# Interface changes in a minibinder against a Selenomonas VRR-NUC domain-containing protein

The target was a VRR-NUC domain-containing protein from Selenomonas.

Target sequence: MKKSEHDIQNEIRVAIGAKQTATLFRANVGEAWTGICRRMNWIPDRVVIDGARRFQSGLPVGFPDLFGFRTIEVTPEMIGKKIAVFVFLEVKKPGGRTSKAQKEMHAFLQSAGAIGGVARSAEEAAALLQRL

Starting binder sequence: SREEKRELLLFILSNLLAKMAEHASGQEVDETTVSIVEETKEAVKLEIIVIGKEIVKFKATIKKAKDGGFLGISLRSEDGKNEFAALVFMKVPS

Co-folded model of the target and the binder:
């Protein structure tokens, strides 16, 4: 059985959310369309965009699929305050490869203090995010 | 350059806060805008406007560290229903 990268990503989001291991968001790195939007009254859930053009969304090329934070309770050291640790995950199928841009972005984030990496299963994702 | 890396990290943290605001708004989001309202030595203050079925406004802060990095984030809705603050330690990579 071959799970898609999308299927693995969904499994990770469900598993991480259910255990409250971290708060994760999808990175918006894809293209979108801008223009004058019209809704077609006789076809629900259909929009026509006049003068459509593509634009690149905000996060840079190579940014990981998922990012967010993990809250760690460090009561004795932090006078009862919680620390949020920036986390990220790049989701790959088994045998999937990381691009040069992804490797550079991951290294940048890790050097800045984030924890994360490449995960090919929900179990691997959980192990990555629980490192300190 | 170190300043370019700092700006990238600031941009990434701003995107994180935007995603947190979208989630906190509890609605399907059509558009989110992020504006820097004030930048001082100690903090970057942001206004985040989430547009969907309703318009929900947030105030956010990214606290600066003396080493040029960042040490905290906070987010608060103007209606008082949502509030988050945490120490976040991120440094500008060499």
């Amino acid at each position: 059985m071959k799970k898609s990268e999308h299927d693995i990503q969904n499994e990770i989001r469900v598993a991480i959310g259910a255990k409250q291991t971290a708060t994760l968001f999808r990175a918006n790195v894809g293209e979108a369309w801008t223009g004058i939007c019209r809704r077609m009254n006789w076809i629900p859930d259909r929009v026509v965009i006049d003068g459509a053009r593509r634009f690149q969304s905000g996060l840079p090329v190579g940014f990981p699929d998922l990012f967010g934070f993990r809250t760690i309770e460090v009561t004795p050291e932090m006078i009862g305050k919680k620390i949020a640790v920036f986390v990220f995950l790049e989701v790959k199928k088994p045998g999937g490869r990381t691009s040069k841009a992804q490797k550079e972005m991951h290294a940048f984030l890790q050097s800045a203090g984030a924890i994360g990496g490449v995960a090919r299963s929900a179990e691997e994702a959980a192990a990555l995010l629980q490192r300190l | 350059s170190r300043e370019e890396k700092r700006e990238l990290l600031l941009f990434i943290l701003s995107n994180l806060l935007a995603k947190m605001a979208e989630h906190a708004s509890g609605q399907e989001v059509d558009e989110t805008t992020v504006s820097i309202v004030e930048e001082t030595k100690e903090a970057v203050k942001l206004e985040i406007i989430v547009i969907g079925k309703e318009i929900v406004k947030f105030k956010a802060t990214i606290k600066k560290a003396k080493d040029g990095g960042f040490l905290g984030i906070s987010l608060r809705s103007e209606d008082g229903k949502n509030e988050f603050a945490a120490l976040v330690f991120m440094k500008v990579p060499s």

Every binding outcome here, like every structure, came from computational prediction rather than measurement.

## F84I

The first candidate carried F84I in binder strand 5, where phenylalanine had rested against target F69. Computed binding went down sharply, and the binder could not be placed reliably. Isoleucine is also hydrophobic, so the loss suggested that the ring's reach or flat face mattered.

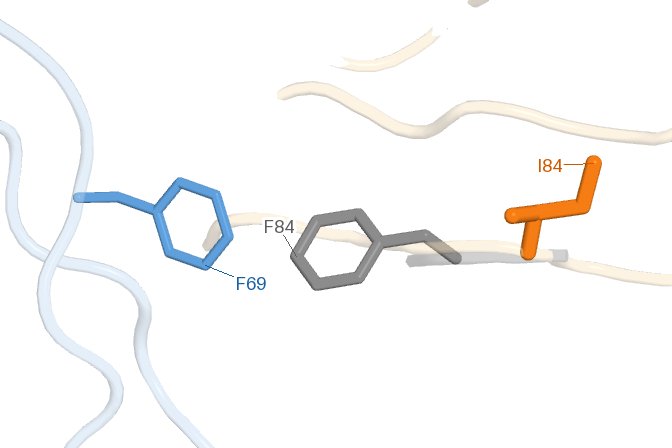
F84I overlaid on the parent's pose near target F69, with the old side chain gray, the new one orange and target residues blue. Throughout, dashed lines are the polar contacts of just the one model drawn; the description keeps to bonds found in a majority of the models.

## L16V+L87F

Binder L16, in helix 1, lay among target F25, F67, G68 and F86, while L87 in strand 5 touched target K81 and shared a backbone hydrogen bond with target A84. L16V+L87F underperformed the parent badly in silico and gave no dependable pose. Valine may have been too short for the aromatic pocket, although neither change was tested alone.

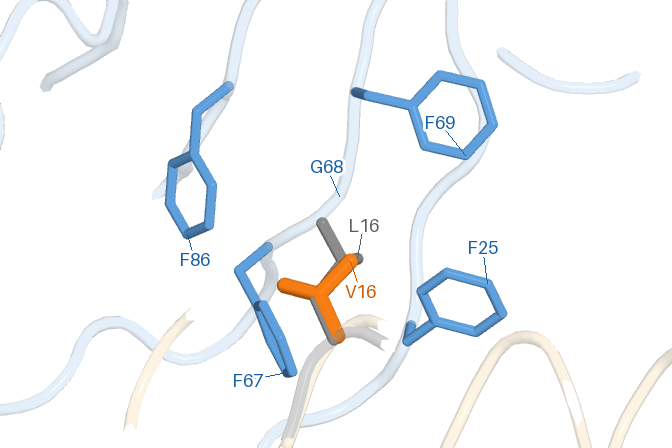
L16V overlaid on the parent's pose among target F25, F67, F69 and F86.

## P93I

P93I replaced a loop proline near the binder's C terminus that contacted target F108, S111 and A112. The predicted effect was strongly negative, with no clear binding arrangement. Proline restricts the backbone and may have held the tail in a shape that suited this target helix.

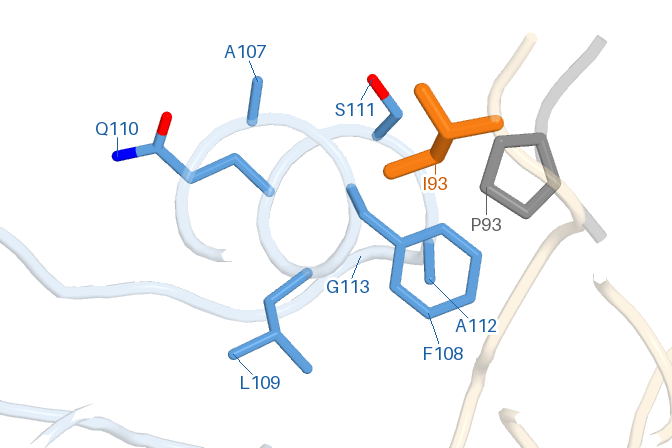
P93I overlaid on the parent's pose beside target F108, S111 and A112.

## L9V+F84Y+L87V

This candidate altered binder L9, a helix residue against target F108 and A112, together with F84 and L87, the strand neighbors of target F69 and K81. Computed binding went down, and the new contacts were uncertain. Shorter side chains or a hydroxyl beside a nonpolar patch could each have loosened the fit.

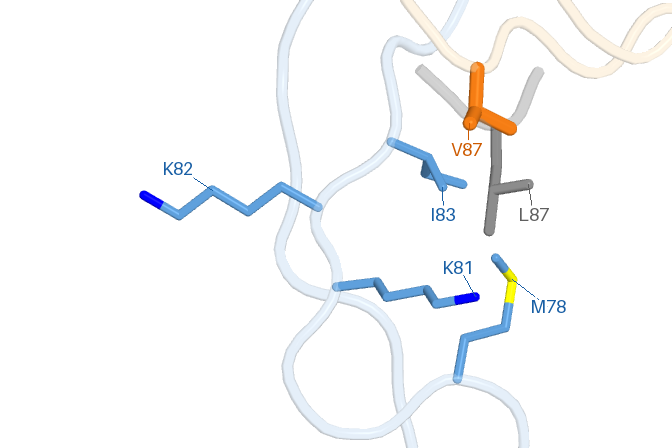
L87V near target M78, K81, K82 and I83.

## K5Y+L16T+M90F

In the parent, K5 met target F108, L16 occupied the aromatic pocket, and loop residue M90 met target F86 and A112. K5Y+L16T+M90F was computed to be highly unfavorable, and no credible complex emerged. Burying a small, polar threonine was a plausible cost, but the added rings might also have crowded the interface.

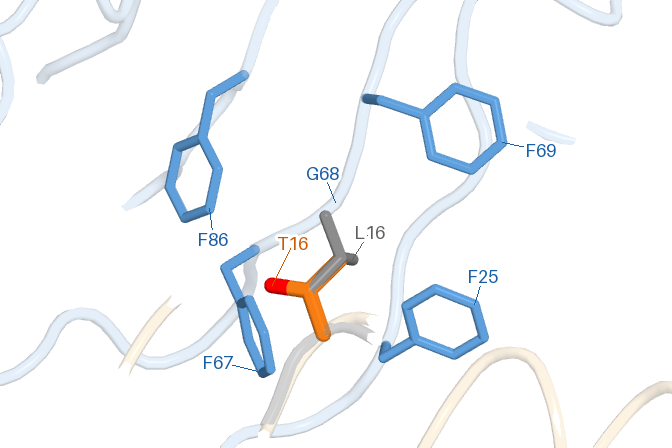
L16T overlaid on the parent's pose among target F25, F67, F69 and F86.

## L87Q+M90W+K91W

Binder L87 and K91 formed backbone hydrogen bonds with target A84 and A112, respectively, and between them M90 leaned on target F86 and A112. With L87Q+M90W+K91W, computed binding fell steeply and the pose was unresolved. Adjacent tryptophans may have been too bulky to let this backbone approach the target.

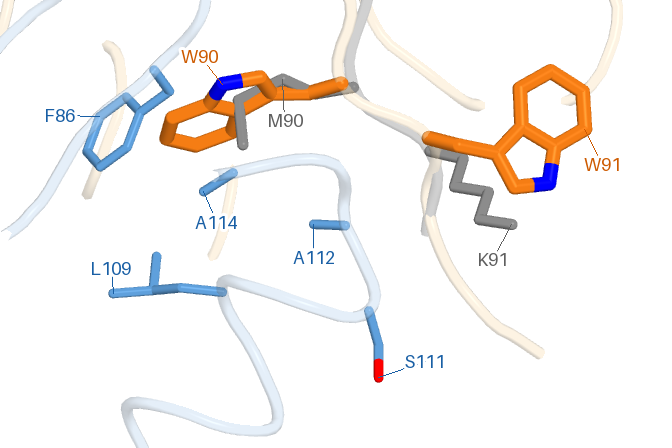
M90W and K91W overlaid on the parent's pose near target F86, L109 and A112.

## L8E+F11T+F89V

These changes affected binder L8 beside target F108, binder F11 over target G58 and L59, and binder F89 against target M78 and I83. The candidate underperformed by a wide margin in silico and lacked a trustworthy pose. A charged glutamate against an aromatic ring was one possible cause, inseparable here from the loss of both phenylalanines.

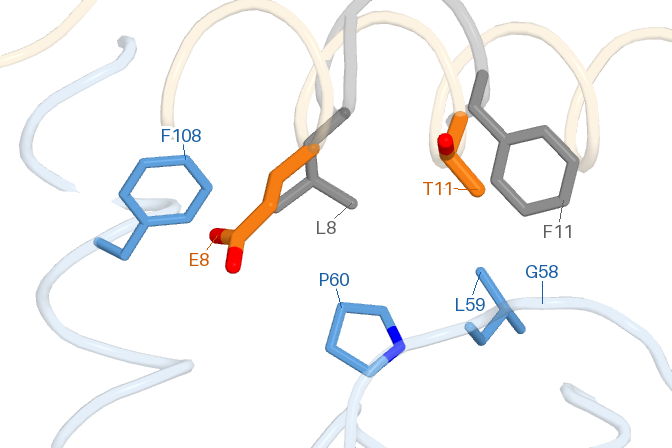
L8E and F11T near target G58, L59, P60 and F108.

## F11R+M20L+F89P

F11R+M20L+F89P replaced the same two binder phenylalanines along with M20, a helix residue touching target F25 and F69. The predicted effect was large and negative. No reliable structure was available to show whether the new charge, the leucine's shape or the stiffer loop was responsible.

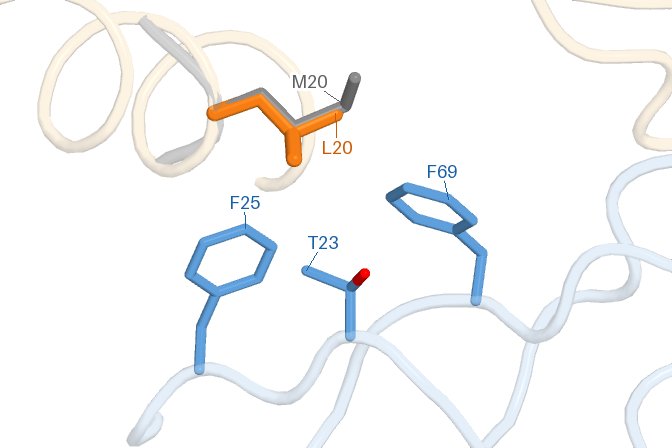
M20L overlaid on the parent's pose near target T23, F25 and F69.

## K5F+L8W+V88M

Binder K5 and L8 both touched target F108, and loop residue V88 touched target A84. K5F+L8W+V88M sent computed binding far down, leaving the binder's position in doubt. The new rings may have competed for space around target F108, though this candidate could not separate the changes.

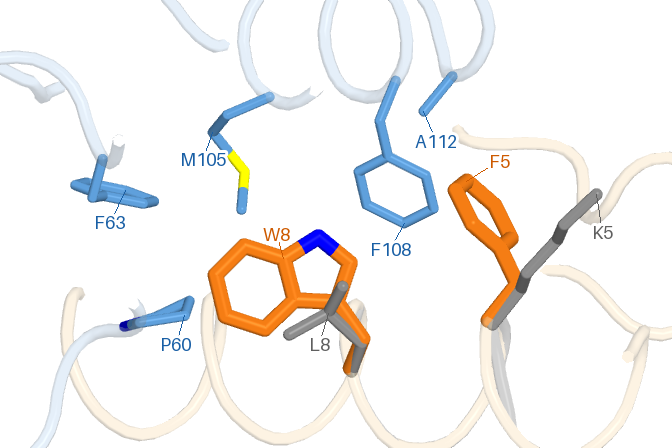
K5F and L8W overlaid on the parent's pose near target P60, F63, M105 and F108.

## F11R+M90L

F11R+M90L exchanged the ring over target G58 and L59 and the methionine against target F86 and A112. Computed binding was essentially unchanged, so the starting design remained the parent. Binder L90 kept the methionine's partners, whereas R11 only grazed target G58, L59 and P60. Binder N15 gained a hydrogen bond to the backbone of target S57, and binder L16 lost contact with target G68. The ring at position 11 thus seemed dispensable.

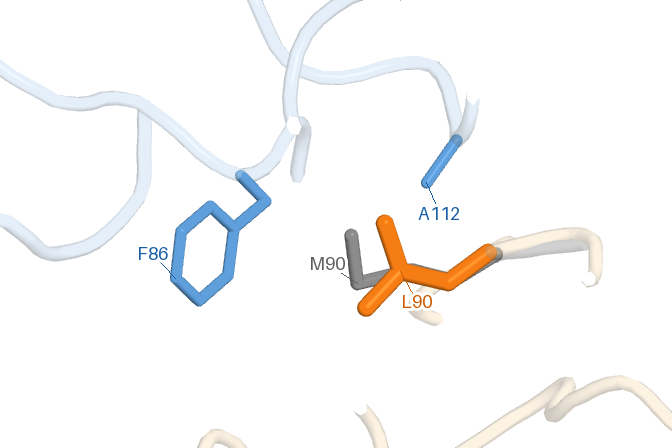
M90L beside target F86 and A112, with the parent overlaid on the new pose.

## S14I+M20I

Both changes lay in binder helix 1, where S14 had no consistent partner and M20 contacted target F25 and F69. S14I+M20I outperformed the parent in silico and was carried forward. In a shifted pose, binder I14 reached target F55, and I20 retained the methionine's contacts. The added nonpolar contact was a plausible source of the gain, but a better fit at position 20 could also have contributed.

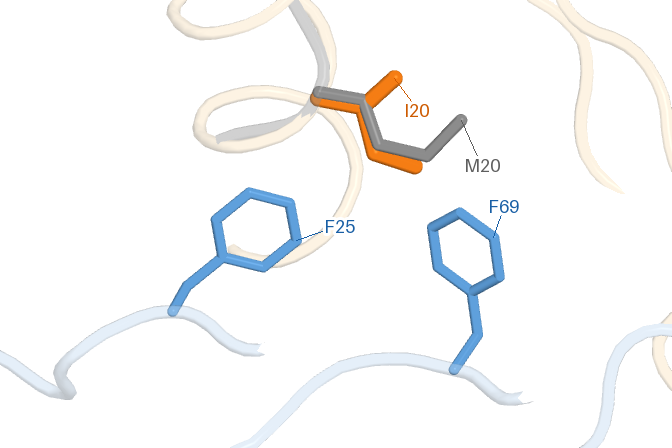
M20I beside target F25 and F69, with the previous parent overlaid on the new pose.

## L8Y+L13F+I20F

This candidate placed rings at binder L8, next to target F108; at L13, which skimmed target F86; and at I20, against target F25 and F69. The combination was computed to be very unfavorable, and no convincing pose was found. The enlarged helix face may have been too bulky for a surface already full of aromatic side chains.

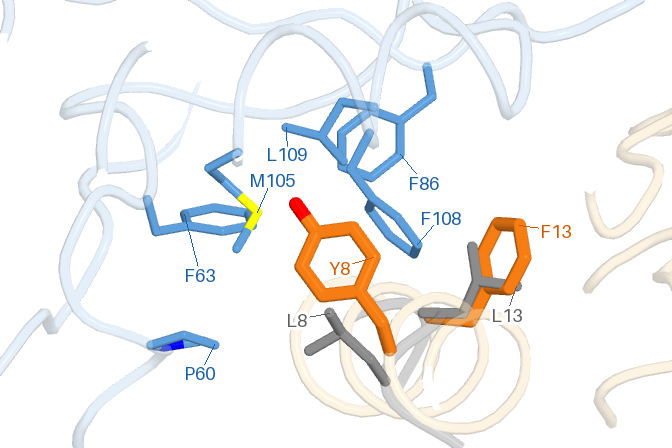
L8Y and L13F overlaid on the parent's pose near target F63, F86, F108 and L109.

## L8F+L9I+N15T

Before these helix changes, binder L8 and L9 shared target F108, L9 also met target A112, and N15 lay against target L59. The predicted effect was negative. The pose moved, with binder F8 adding target P60, F63 and M105, binder T15 adding target W33 and F67, and binder I9 losing target A112. Binder T32 and V34 also reached target W33, and binder V88 regained target A84. These broader contacts did not explain the decline, a reminder that touching more residues need not mean fitting better.

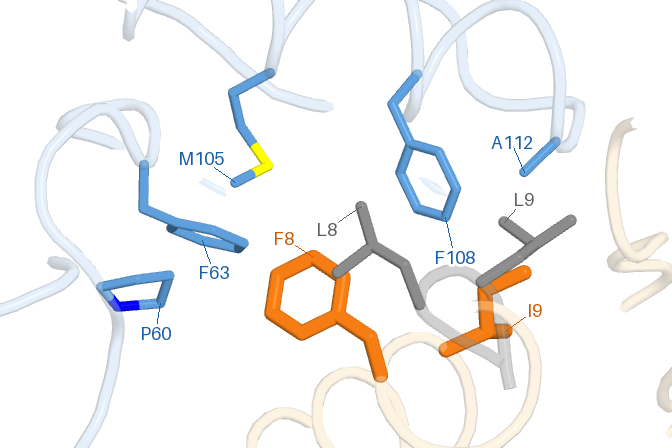
L8F and L9I near target P60, F63, M105, F108 and A112.

## V88M

V88M appeared alone here, at a binder loop position that only brushed target A84 in the parent. Computed binding went up, and the candidate became the parent. The pose adjusted, and M88 lay against target A84 and F86, probably because its longer, flexible side chain spanned a gap that valine could not. This pointed to the rings as the liability in K5F+L8W+V88M, although that candidate had a different parent.

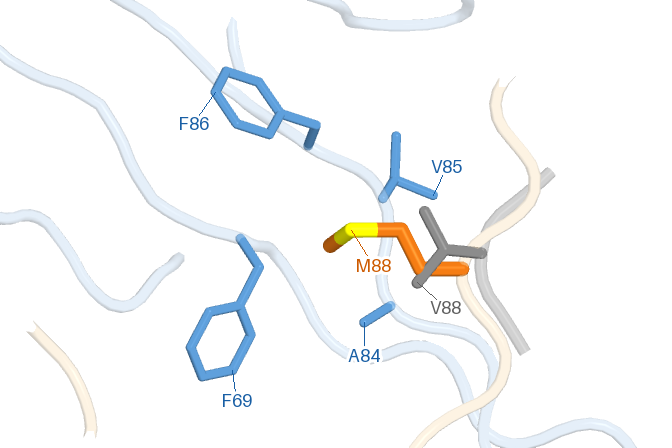
V88M near target F69, A84, V85 and F86.

## F11R+I36L+L87P

Binder F11 still covered target G58 and L59, and I36 in binder strand 1 had no stable partner. Binder L87 now touched target I83 and formed backbone hydrogen bonds with target K82 and A84. The predicted effect of F11R+I36L+L87P was positive, and all three changes were kept.

In the altered pose, binder P87 retained target I83 and the bond to A84 but lost that to K82, consistent with proline's lack of an amide hydrogen. Binder L36 lightly touched target I36, C37 and R38, and binder R11 skimmed target Q56, G58 and P60. Elsewhere, binder L8 gained target P60, binder N15 hydrogen-bonded to the backbone of target S57, and binder F89 drew away from target I83. The gain may have reflected this overall reseating, and no single change could be credited.

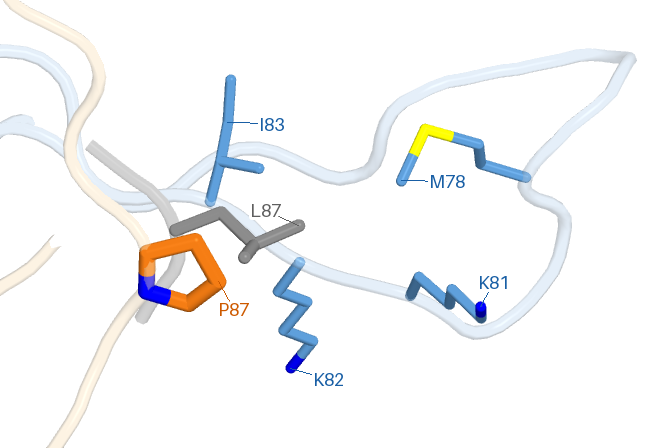
L87P near target M78, K81, K82 and I83.

## L8H+K19W+P93E

Binder K19 lay along target F25 and F67 and hydrogen-bonded to target N28 and the backbone of target R26. Binder L8 met target P60 and F108, and binder P93 met target F108, S111 and A112. L8H+K19W+P93E underperformed severely in silico, with no well-defined complex. Tryptophan probably could not reproduce lysine's pairing of a slender nonpolar stem and a hydrogen-bonding tip, while the other changes brought polarity to a hydrophobic patch.

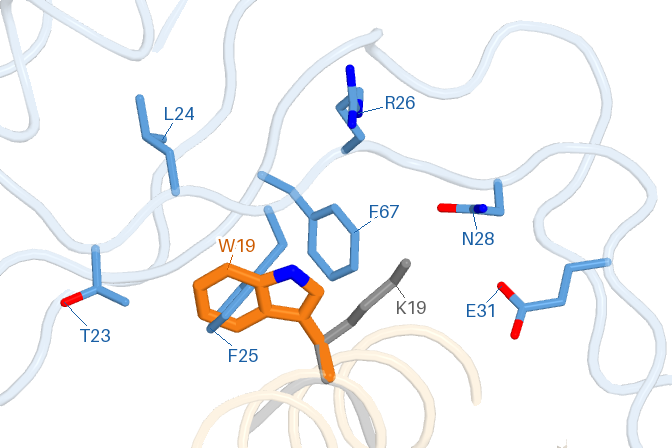
K19W overlaid on the parent's pose near target F25, R26, N28 and F67.

## R11V+L71E+F89P

Binder R11 had only glancing contact with target Q56, G58 and P60, as did binder F89 with target I83, A84 and A112. L71, in binder strand 4, had no lasting target contact. R11V+L71E+F89P was computed to be favorable and replaced the parent. V11 and P89 stayed marginal and E71 remained off the interface, but binder M88 gained target F69. Proline may have steadied the loop beside M88, although the contacts could not assign the benefit. F89P had also appeared in an unfavorable candidate, so that earlier result apparently depended on its companions or its parent.

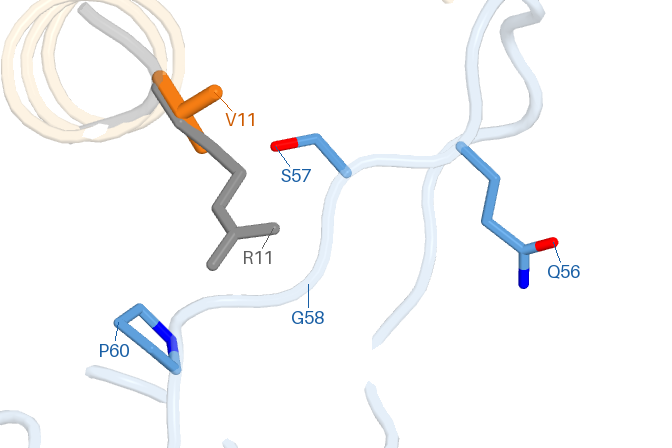
R11V near target Q56, S57, G58 and P60.

## F11V+S14I+M20I+I36L+L71E+L87P+V88M+F89P

The last candidate, carrying these accumulated changes, was the best overall. It far outperformed the starting design in silico, and its interface was predicted with confidence.

Final binder sequence: SREEKRELLLVILINLLAKIAEHASGQEVDETTVSLVEETKEAVKLEIIVIGKEIVKFKATIKKAKDGGFEGISLRSEDGKNEFAAPMPMKVPS

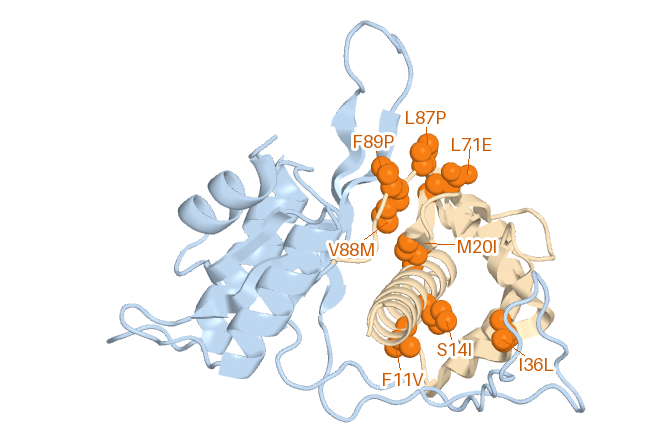
The final complex, with the target pale blue, the binder pale orange and side chains that differ from the start as orange spheres.

The predictions favored a binder helix presenting medium-sized aliphatic side chains to the target's aromatic surface. Binder L8, L9 and I12 gathered around target F108, binder L16 filled the pocket of target F25, F67 and F86, and binder I20 met target F25 and F69. Binder I14 extended this face to target W33 and F55, while K19 supplied both packing and a hydrogen bond to the backbone of target R26.

Along the binder's C-terminal segment, the favored pattern was phenylalanine at 84, a long, flexible hydrophobic residue at 88, methionine or leucine at 90 and proline at 93, with backbone hydrogen bonds from 87 and 91 to target A84 and A112. The final model also showed a salt bridge from binder E7 to target R39, packing of binder V34 and L36 against target W33 and I49, respectively, and backbone bonds from binder E39 and K41 to target V47 and D45, none of them tested in isolation.

Binder positions 11 and 89 did not need their rings. The predictions argued most directly against isoleucine at 84 or 93. On the weaker evidence of combined changes, they also disfavored shortening L16, replacing K19, making position 8 polar, and crowding the helix face or tail with additional aromatic side chains.